# Fitting a Nanobody to a Greasy Patch with an Acidic Rim

Some protein surfaces ask a binder for two kinds of chemistry at once. The target here, a bacterial DUF4926 domain-containing protein, presents leucine, phenylalanine and tryptophan side chains that favor greasy partners. Close beside them lie several acidic residues, which favor positive charge or hydrogen bonds. A binder must cover the first group without burying unpaired charge, and answer the second without losing its grip on the first.

The binder is a nanobody, a single antibody domain that meets its target mainly through three loops, CDR1, CDR2 and CDR3. All structures and binding effects described here are computed predictions; nothing was measured. Residues are numbered sequentially along each chain.

Target sequence: MSYPKVYADFHNADLKGRLRLNCVGTMEDLSRLHIKLSDGQPLTLYSEELEVDGVVQYSDEESLWVALIDWDAIREVEEAVTYLHA

Starting nanobody sequence: QVQLVESGGGSVQAGGSLRLSCAASGSISDFLAMAWFRQAPGKGREGVAVIGWTTKYADAVKGRFTISQDNAKNTLYLQMNSLKPEDTAMYYCAASKTPLGSILKILRLLIDYWGQGTQVTVSS

In silico complex, binder last:
Amino acid sequence: MSYPKVYADFHNADLKGRLRLNCVGTMEDLSRLHIKLSDGQPLTLYSEELEVDGVVQYSDEESLWVALIDWDAIREVEEAVTYLHA
Amino acid sequence: QVQLVESGGGSVQAGGSLRLSCAASGSISDFLAMAWFRQAPGKGREGVAVIGWTTKYADAVKGRFTISQDNAKNTLYLQMNSLKPEDTAMYYCAASKTPLGSILKILRLLIDYWGQGTQVTVSS
């Protein structure tokens, strides 16, 4: 099973290493997928060639939603468009 | 707004040692991790060591290289012992606003600031 994929800027982390879910691309994906963020919600966060699974939390410190991720679980993915034979 | 300046590179015979330094200045309080990368001629830039929430080394340098920082975290070091000709490369200081996990192959994509590099040449 896979989680909904939502854009996040992997450079946009708070001091606890959680990805801030406040980018325009994030809001566009949430709207397109009809997702309302809630504590404990699993998502797959992606940016360009990188993906990681994360858990949504509300950051009281910054009054915004973040995703808790495992920085050791980040995976590199390629756009699967033309590589059907290898 | 952030500058990273490497020093300590040079030429050495195989088996020798060098100590690289990286002076960080500017808005450095946001760094959660720093790292050393290297690039040999004709090859990609690869992670060598990272220090932050955890410390990790590339397999090729484990036991020979040690990454460290001063208490103010404005100077990063790489102690390189038992140097081999394959260690010949331009060495870069790097810093990130993220923790930079231990998966060295992807860390380059998470770097926010790079130094200019310092050359290390190891002759046999």
């Amino acid at each position: 099973m896979s989680y909904p994929k939502v854009y996040a800027d992997f450079h946009n982390a708070d001091l606890k290493g959680r990805l801030r879910l406040n980018c325009v691309g994030t809001m566009e994906d949430l709207s397109r997928l009809h997702i309302k963020l809630s504590d404990g919600q699993p998502l797959t966060l992606y940016s360009e060639e990188l993906e990681v699974d994360g858990v949504v939390q509300y950051s009281d410190e910054e009054s915004l939603w973040v995703a808790l991720i495992d920085w050791d679980a980040i995976r590199e993915v390629e756009e699967a468009v033309t590589y059907l034979h290898a | 707004q952030v500058q990273l300046v490497e020093s300590g590179g040079g030429s050495v015979q195989a088996g020798g040692s060098l100590r690289l330094s990286c002076a960080a200045s500017g808005s450095i309080s946001d760094f959660l991790a720093m790292a050393w990368f290297r690039q040999a001629p004709g090859k990609g830039r690869e992670g060598v060591a990272v220090i932050g929430w955890t410390t990790k080394y590339a397999d090729a340098v484990k036991g020979r290289f040690t990454i460290s920082q001063d208490n103010a975290k404005n100077t990063l070091y790489l102690q390189m012992n038992s140097l081999k000709p394959e260690d010949t490369a331009m060495y870069y200081c790097a810093a990130s606003k993220t923790p930079l996990g231990s998966i060295l192959k992807i860390l380059r994509l998470l770097i926010d600031y790079w130094g200019q590099g310092t050359q290390v040449t190891v002759s046999s």

In the starting model, CDR3 did most of the work. The binder's T98, P99 and L110 lay against the target's W71, while L109 and L110 covered L50. S102 hydrogen-bonded to D72 through both its backbone and its side chain, and D112 hydrogen-bonded to H11. I106 sat among L50, I74 and E76. From CDR2, W53 covered K16 and G17; from CDR1, L32 touched L15.

Each round made one mutation to the current lead, the best-scoring design so far, and a mutation was carried forward only if it displaced that lead.

## W71 and the middle of CDR3

Round 1 tested I106R in CDR3. The predicted effect was strongly negative, and the starting design remained the current lead. I106 had rested against the target's L50, I74 and E76, but the model could not place R106 with confidence. Arginine might have been expected to pair with E76; perhaps the cost of putting a charge beside L50 and I74 outweighed that.

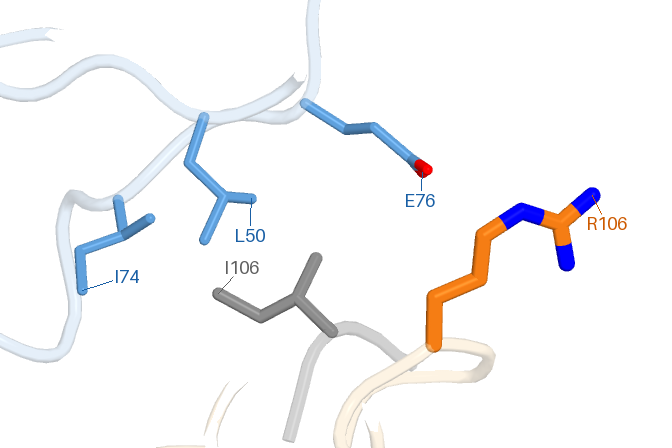
I106R laid onto the earlier design's pose, with the old side chain in gray, the new one in orange and the target's L50, I74 and E76 in blue. The close-ups each come from a single predicted structure, whose polar contacts are dashed; some don't hold up in repeat predictions, and the text doesn't count them.

Round 2 moved to the start of CDR3 with T98G. This was far inferior by the score, so the lead stood. T98 had touched the target's H11 and W71, whereas G98 had no reliably modelled position. Glycine has no side chain to offer these two rings, which probably accounts for at least part of the loss.

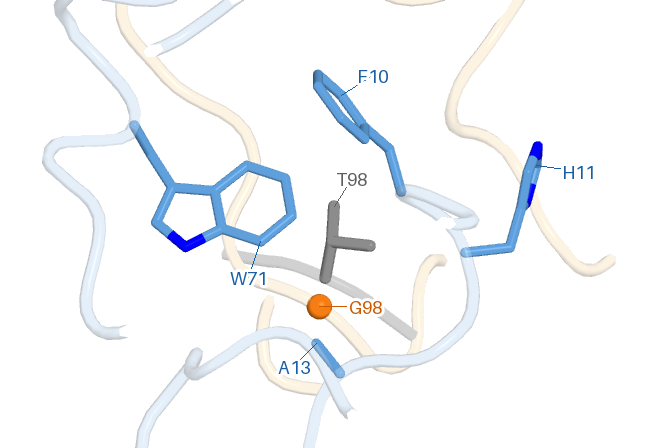
T98G, drawn with the target's F10, H11, A13 and W71.

Round 3 returned to the same residue with T98V. The mutation was predicted to be beneficial, and it became part of the current lead. V98 kept the contacts with H11 and W71. Valine is close to threonine in size but has no hydroxyl group, so the likely gain is a greasier surface against the tryptophan.

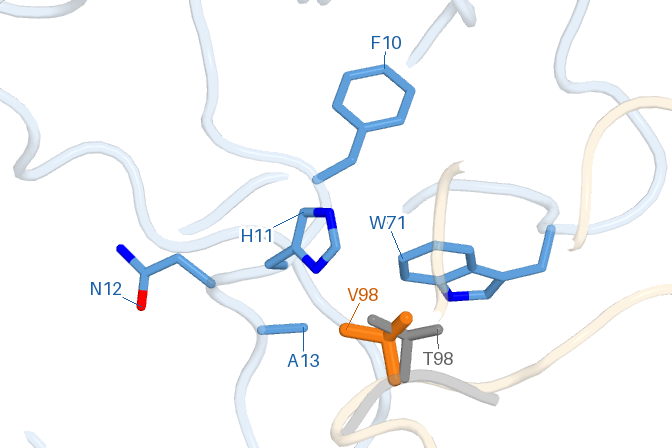
T98V, drawn with the target's F10, H11, N12, A13 and W71.

## D72 and the K16–G17 loop

Round 4 tried S102P, in the part of CDR3 facing the target's D72. By the score it was inferior, and the lead did not change. S102 had made both a backbone and a side-chain hydrogen bond to D72; P102 only rested against it. The binder's K56 gained a salt bridge with D72, but that did not make up the difference. Proline lacks the backbone N–H of other residues and has no polar side chain, which fits the loss of both bonds.

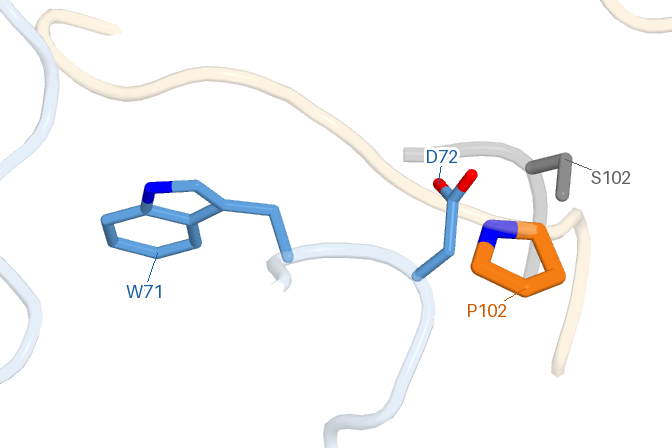
S102P, drawn with the target's W71 and D72.

In round 5, W53D changed the main CDR2 contact. The modelled interface deteriorated, and W53 was kept. The tryptophan had covered the target's K16 and G17, but D53 held no lasting contact, even with a lysine nearby. L32 also lost its contact with L15. The small acid probably could not replace the tryptophan's broad aromatic surface.

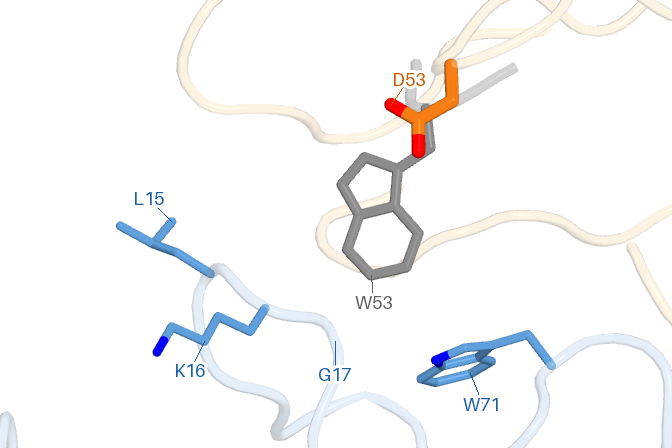
W53D, drawn with the target's L15, K16, G17 and W71.

## The length of CDR3

Round 6 tested L109N, and the predicted effect was strongly negative; the lead was unchanged. L109 had packed against the target's E49 and L50 while its backbone hydrogen-bonded to H11. N109 kept the backbone bond and added a side-chain one to E49, but no longer packed on L50. Elsewhere, L32 lost L15, S102 its side-chain bond to D72, and D112 its bond to H11. A polar side chain is probably a poor substitute for leucine beside L50.

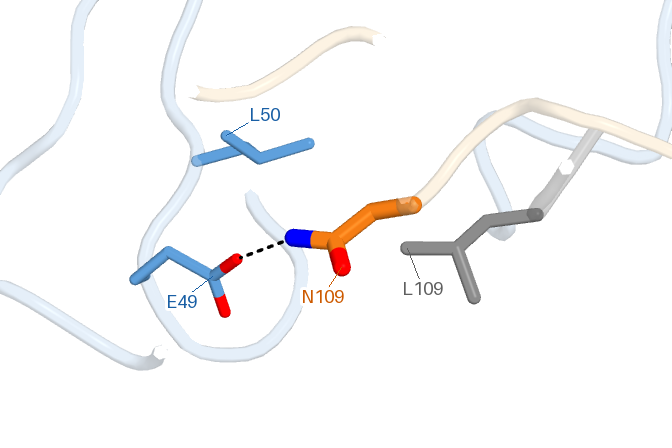
L109N, drawn with the target's E49 and L50.

Round 7 came back to the D72 contact with S102G. It was predicted to be neutral, so the lead kept its serine. G102 gave up the side-chain hydrogen bond to D72 but retained the backbone one, and K56 formed a salt bridge with the same aspartate. Set beside the proline result, this suggests that the backbone bond matters more here than the serine hydroxyl.

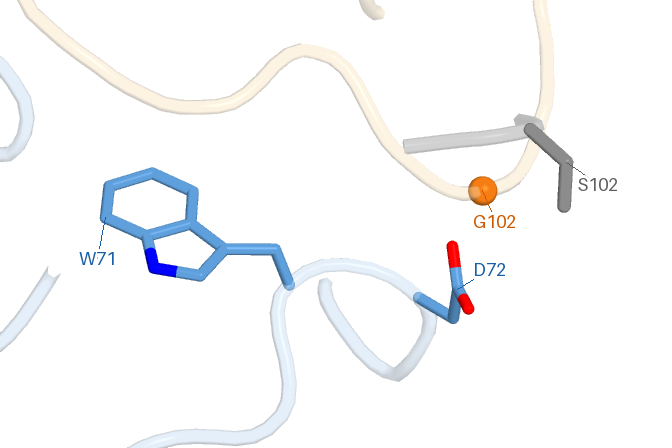
S102G, drawn with the target's W71 and D72.

Round 8 put an acid at the center of CDR3 with I106D. This was expected to hurt binding badly, and I106 stayed. The isoleucine had covered L50, I74 and E76; D106 kept only E76, and its negative charge lay close to both E49 and E76. Repulsion between like charges is a plausible reason. L32, P99 and the S102 backbone also lost contacts, although K56 gained its salt bridge with D72.

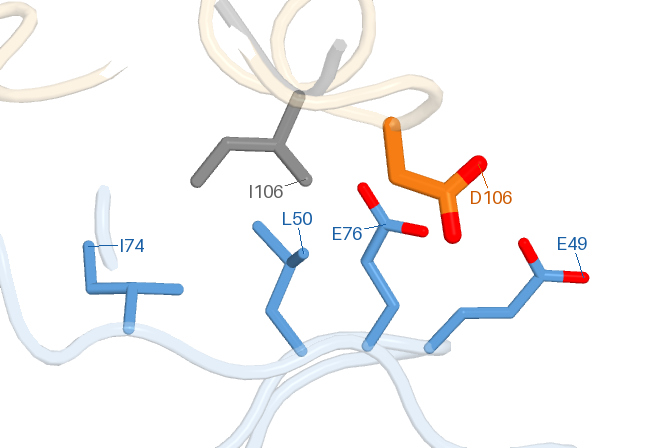
I106D, drawn with the target's E49, L50, I74 and E76.

Round 9 tried D112N, near the end of CDR3. The score placed it below the lead, which was retained. D112 had hydrogen-bonded to the target's H11, while N112 made only marginal contact with it. Asparagine is similar in size but uncharged, so the acid's charge may have strengthened the original bond. L32 also lost L15, and L110 lost F10.

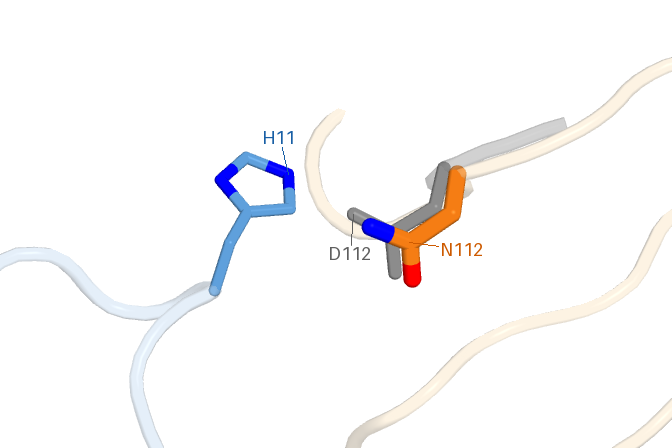
D112N, drawn with the target's H11.

## From E49 to W71

Round 10 tested R108Y. The modelled interface improved, and Y108 joined V98 in the current lead. R108 had held no lasting contact with the target, and Y108 only grazed E49. Meanwhile S102 lost its side-chain bond to D72, and I106 its contact with I74. These contacts do not explain the predicted gain.

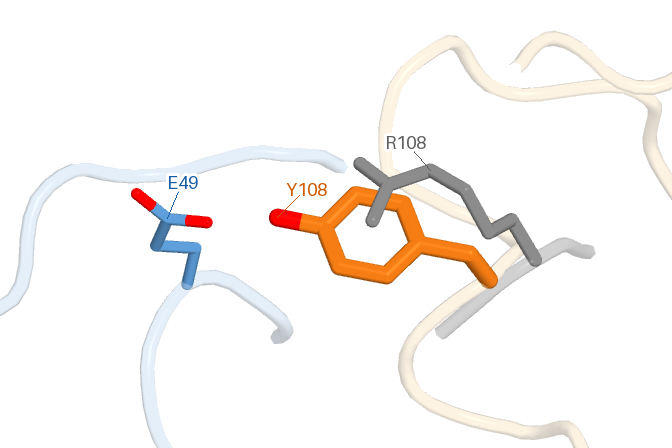
R108Y, drawn with the target's E49.

Round 11 changed the new residue again, with Y108D. The mutation was predicted to be highly deleterious, so tyrosine stayed. D108 lost even the slight contact with E49. A negative charge near that glutamate is probably unfavorable, though the contacts alone hardly account for so large a drop.

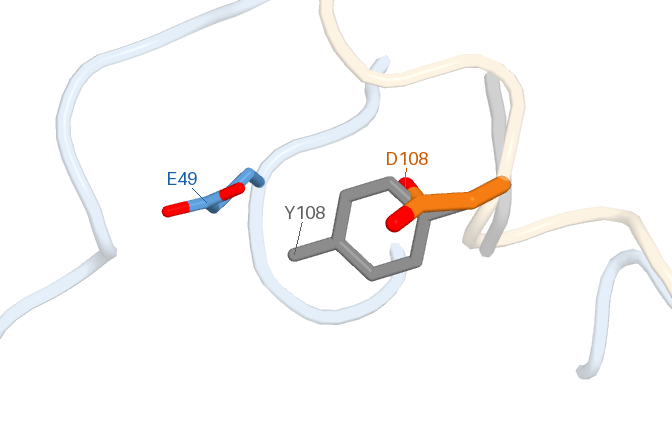
Y108D, drawn with the target's E49.

Round 12 trimmed a contact near the start of CDR3 with P99A. It was far inferior by the score, and the lead kept P99. The proline had lain against the target's G17 and W71; A99 could not be positioned with confidence. Alanine offers less greasy surface, a likely contributor to the loss.

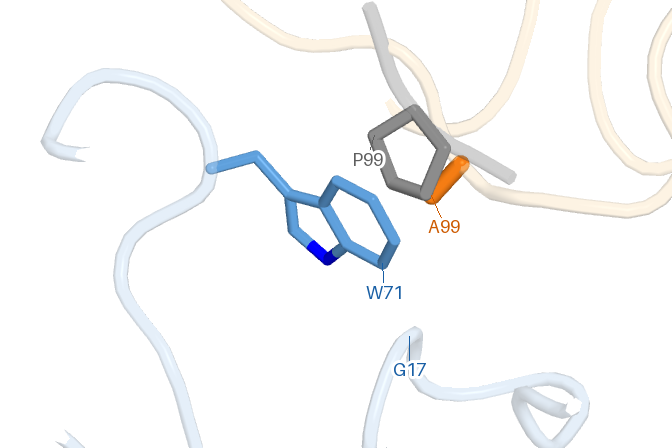
P99A, drawn with the target's G17 and W71.

Round 13 tested L110P, toward the far end of CDR3. The predicted effect was strongly negative, and L110 remained in the lead. Leucine had covered F10, L50 and W71, but the model gave no trustworthy position for P110. Proline is greasy too, so lost greasiness is an unlikely cause; its rigid ring may not suit the loop here.

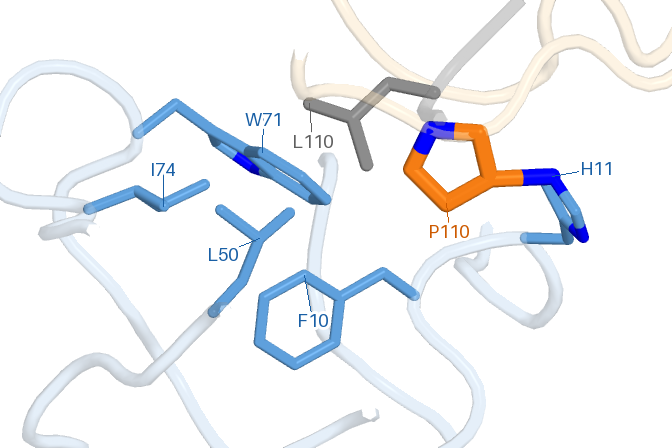
L110P, drawn with the target's F10, H11, L50, W71 and I74.

## The acidic edge and the patch around H11

Round 14 repeated I106R, now in a lead carrying V98 and Y108. This time it was predicted to be beneficial, and R106 entered the current lead. I106 had packed against E49, L50 and E76. R106 gave up L50 but stayed against both glutamates, forming a salt bridge and a backbone hydrogen bond with E76. Nearby, L104 packed on E76, the K105 backbone hydrogen-bonded to it, and K56 paired with D72. The same mutation had failed by prediction in round 1. Removing the positive charge of R108 may have made room for another arginine, but no round separated that change from T98V.

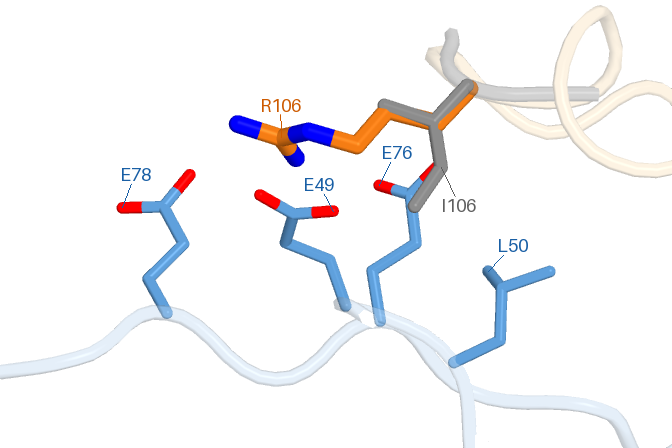
I106R in the later lead, drawn with the target's E49, L50, E76 and E78.

Round 15 enlarged the residue facing W71, with V98L. It was expected to hurt binding severely, so valine was kept. L98 held H11 and W71 and even added F10, while L109 lost its contact with E48. Since more contact came with a much poorer score, the longer side chain probably fits badly in this space.

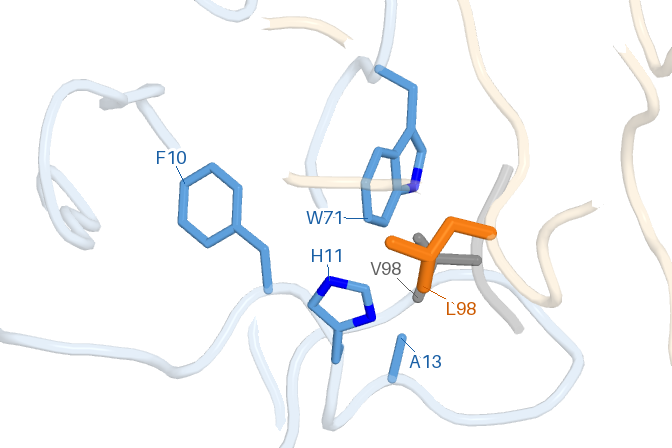
V98L, drawn with the target's F10, H11, A13 and W71.

Round 16 tried L110D, and the modelled interface deteriorated sharply; the lead stayed as it was. L110 had covered F10 and L50, whereas D110 had no dependable modelled position. Placing a charged side chain against these greasy residues is the likely problem.

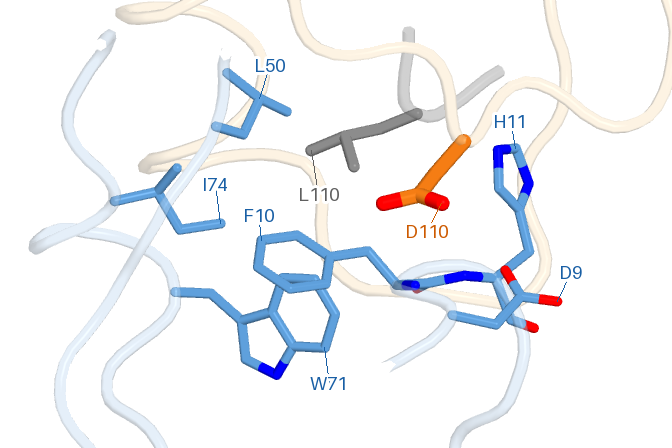
L110D laid onto the earlier design's pose, drawn with the target's D9, F10, H11, L50, W71 and I74.

## CDR2 and CDR1

Round 17 tested K56R in CDR2. Its predicted effect was neutral, and the lead kept K56. Both side chains formed a salt bridge with the target's D72, and S102 regained its side-chain bond to that residue. Lysine and arginine are both positively charged, which probably explains why they scored alike.

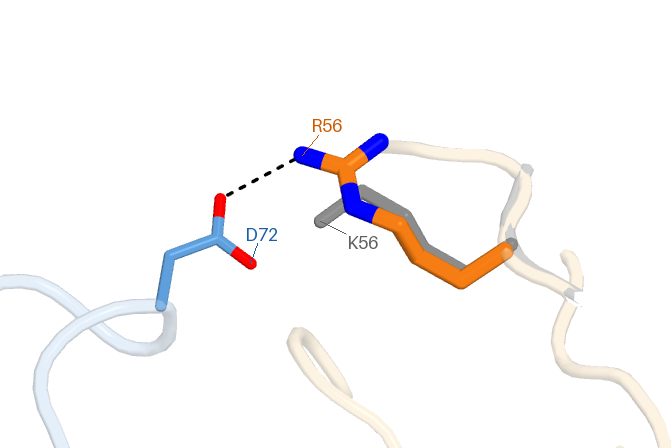
K56R, drawn with the target's D72.

Round 18 tried S29T in CDR1. It scored about level with the lead, which was left unchanged. Neither S29 nor T29 held a lasting contact with the target, so a small change in size probably had little to act on.

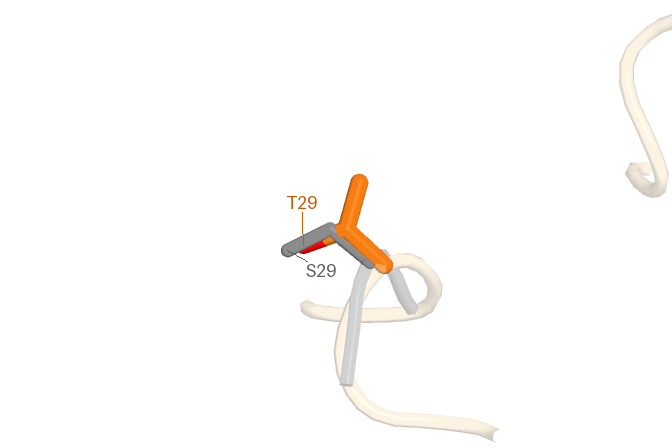
S29T, with no target residue close enough to be drawn.

Round 19 tested the neighboring D30G. This too was predicted to be neutral, and D30 stayed. Neither residue made a steady contact with the target, so losing the charge probably mattered little at the interface.

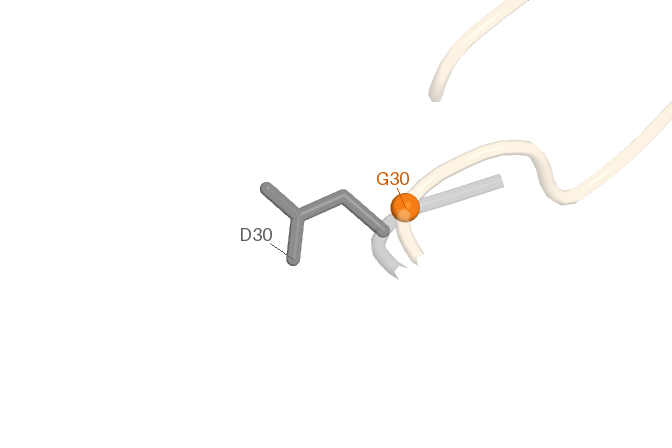
D30G, with no target residue close enough to be drawn.

## The finished interface

The best design was the lead from round 14, which combined T98V, R108Y and I106R. It was predicted to be far superior to the starting nanobody, and its interface was modelled with confidence.

Final nanobody sequence: QVQLVESGGGSVQAGGSLRLSCAASGSISDFLAMAWFRQAPGKGREGVAVIGWTTKYADAVKGRFTISQDNAKNTLYLQMNSLKPEDTAMYYCAASKVPLGSILKRLYLLIDYWGQGTQVTVSS

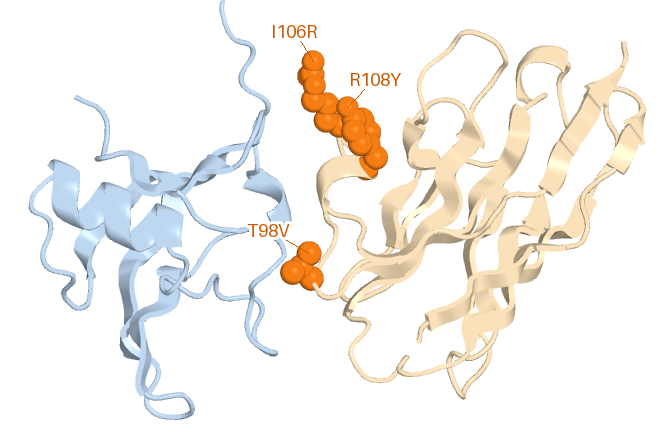
The whole final complex, with the target in pale blue, the binder in pale orange and the side chains that differ from the start shown as orange spheres.

## What this target wants from a binder

The predictions favor a CDR3 that keeps its greasy contacts in the middle and meets the acidic rim with positive charge or backbone hydrogen bonds. Facing H11 and W71, position 98 favored valine: threonine scored lower, and glycine and leucine were both far worse than the leads they were tested against. P99 is best kept, since even alanine was costly. L109 and L110 should stay greasy beside L50, and at 110 proline fared as badly as aspartate.

Next to D72, position 102 needs a free backbone N–H more than a particular side chain, so proline is best avoided. Position 56 favors a positive charge, with lysine and arginine equivalent. D112 suits H11 better than asparagine does, and W53 is worth keeping over K16 and G17.

The acidic edge calls for more care. At position 106, arginine can pair with E76, but it was predicted to help only once V98 and Y108 were present, and which of them mattered is unresolved. Aspartate there was strongly disfavored. At 108, tyrosine scored above arginine and far above aspartate, for reasons the contacts leave unclear. Positions 29 and 30 tolerated the changes tried, which makes them less promising places to seek improvement.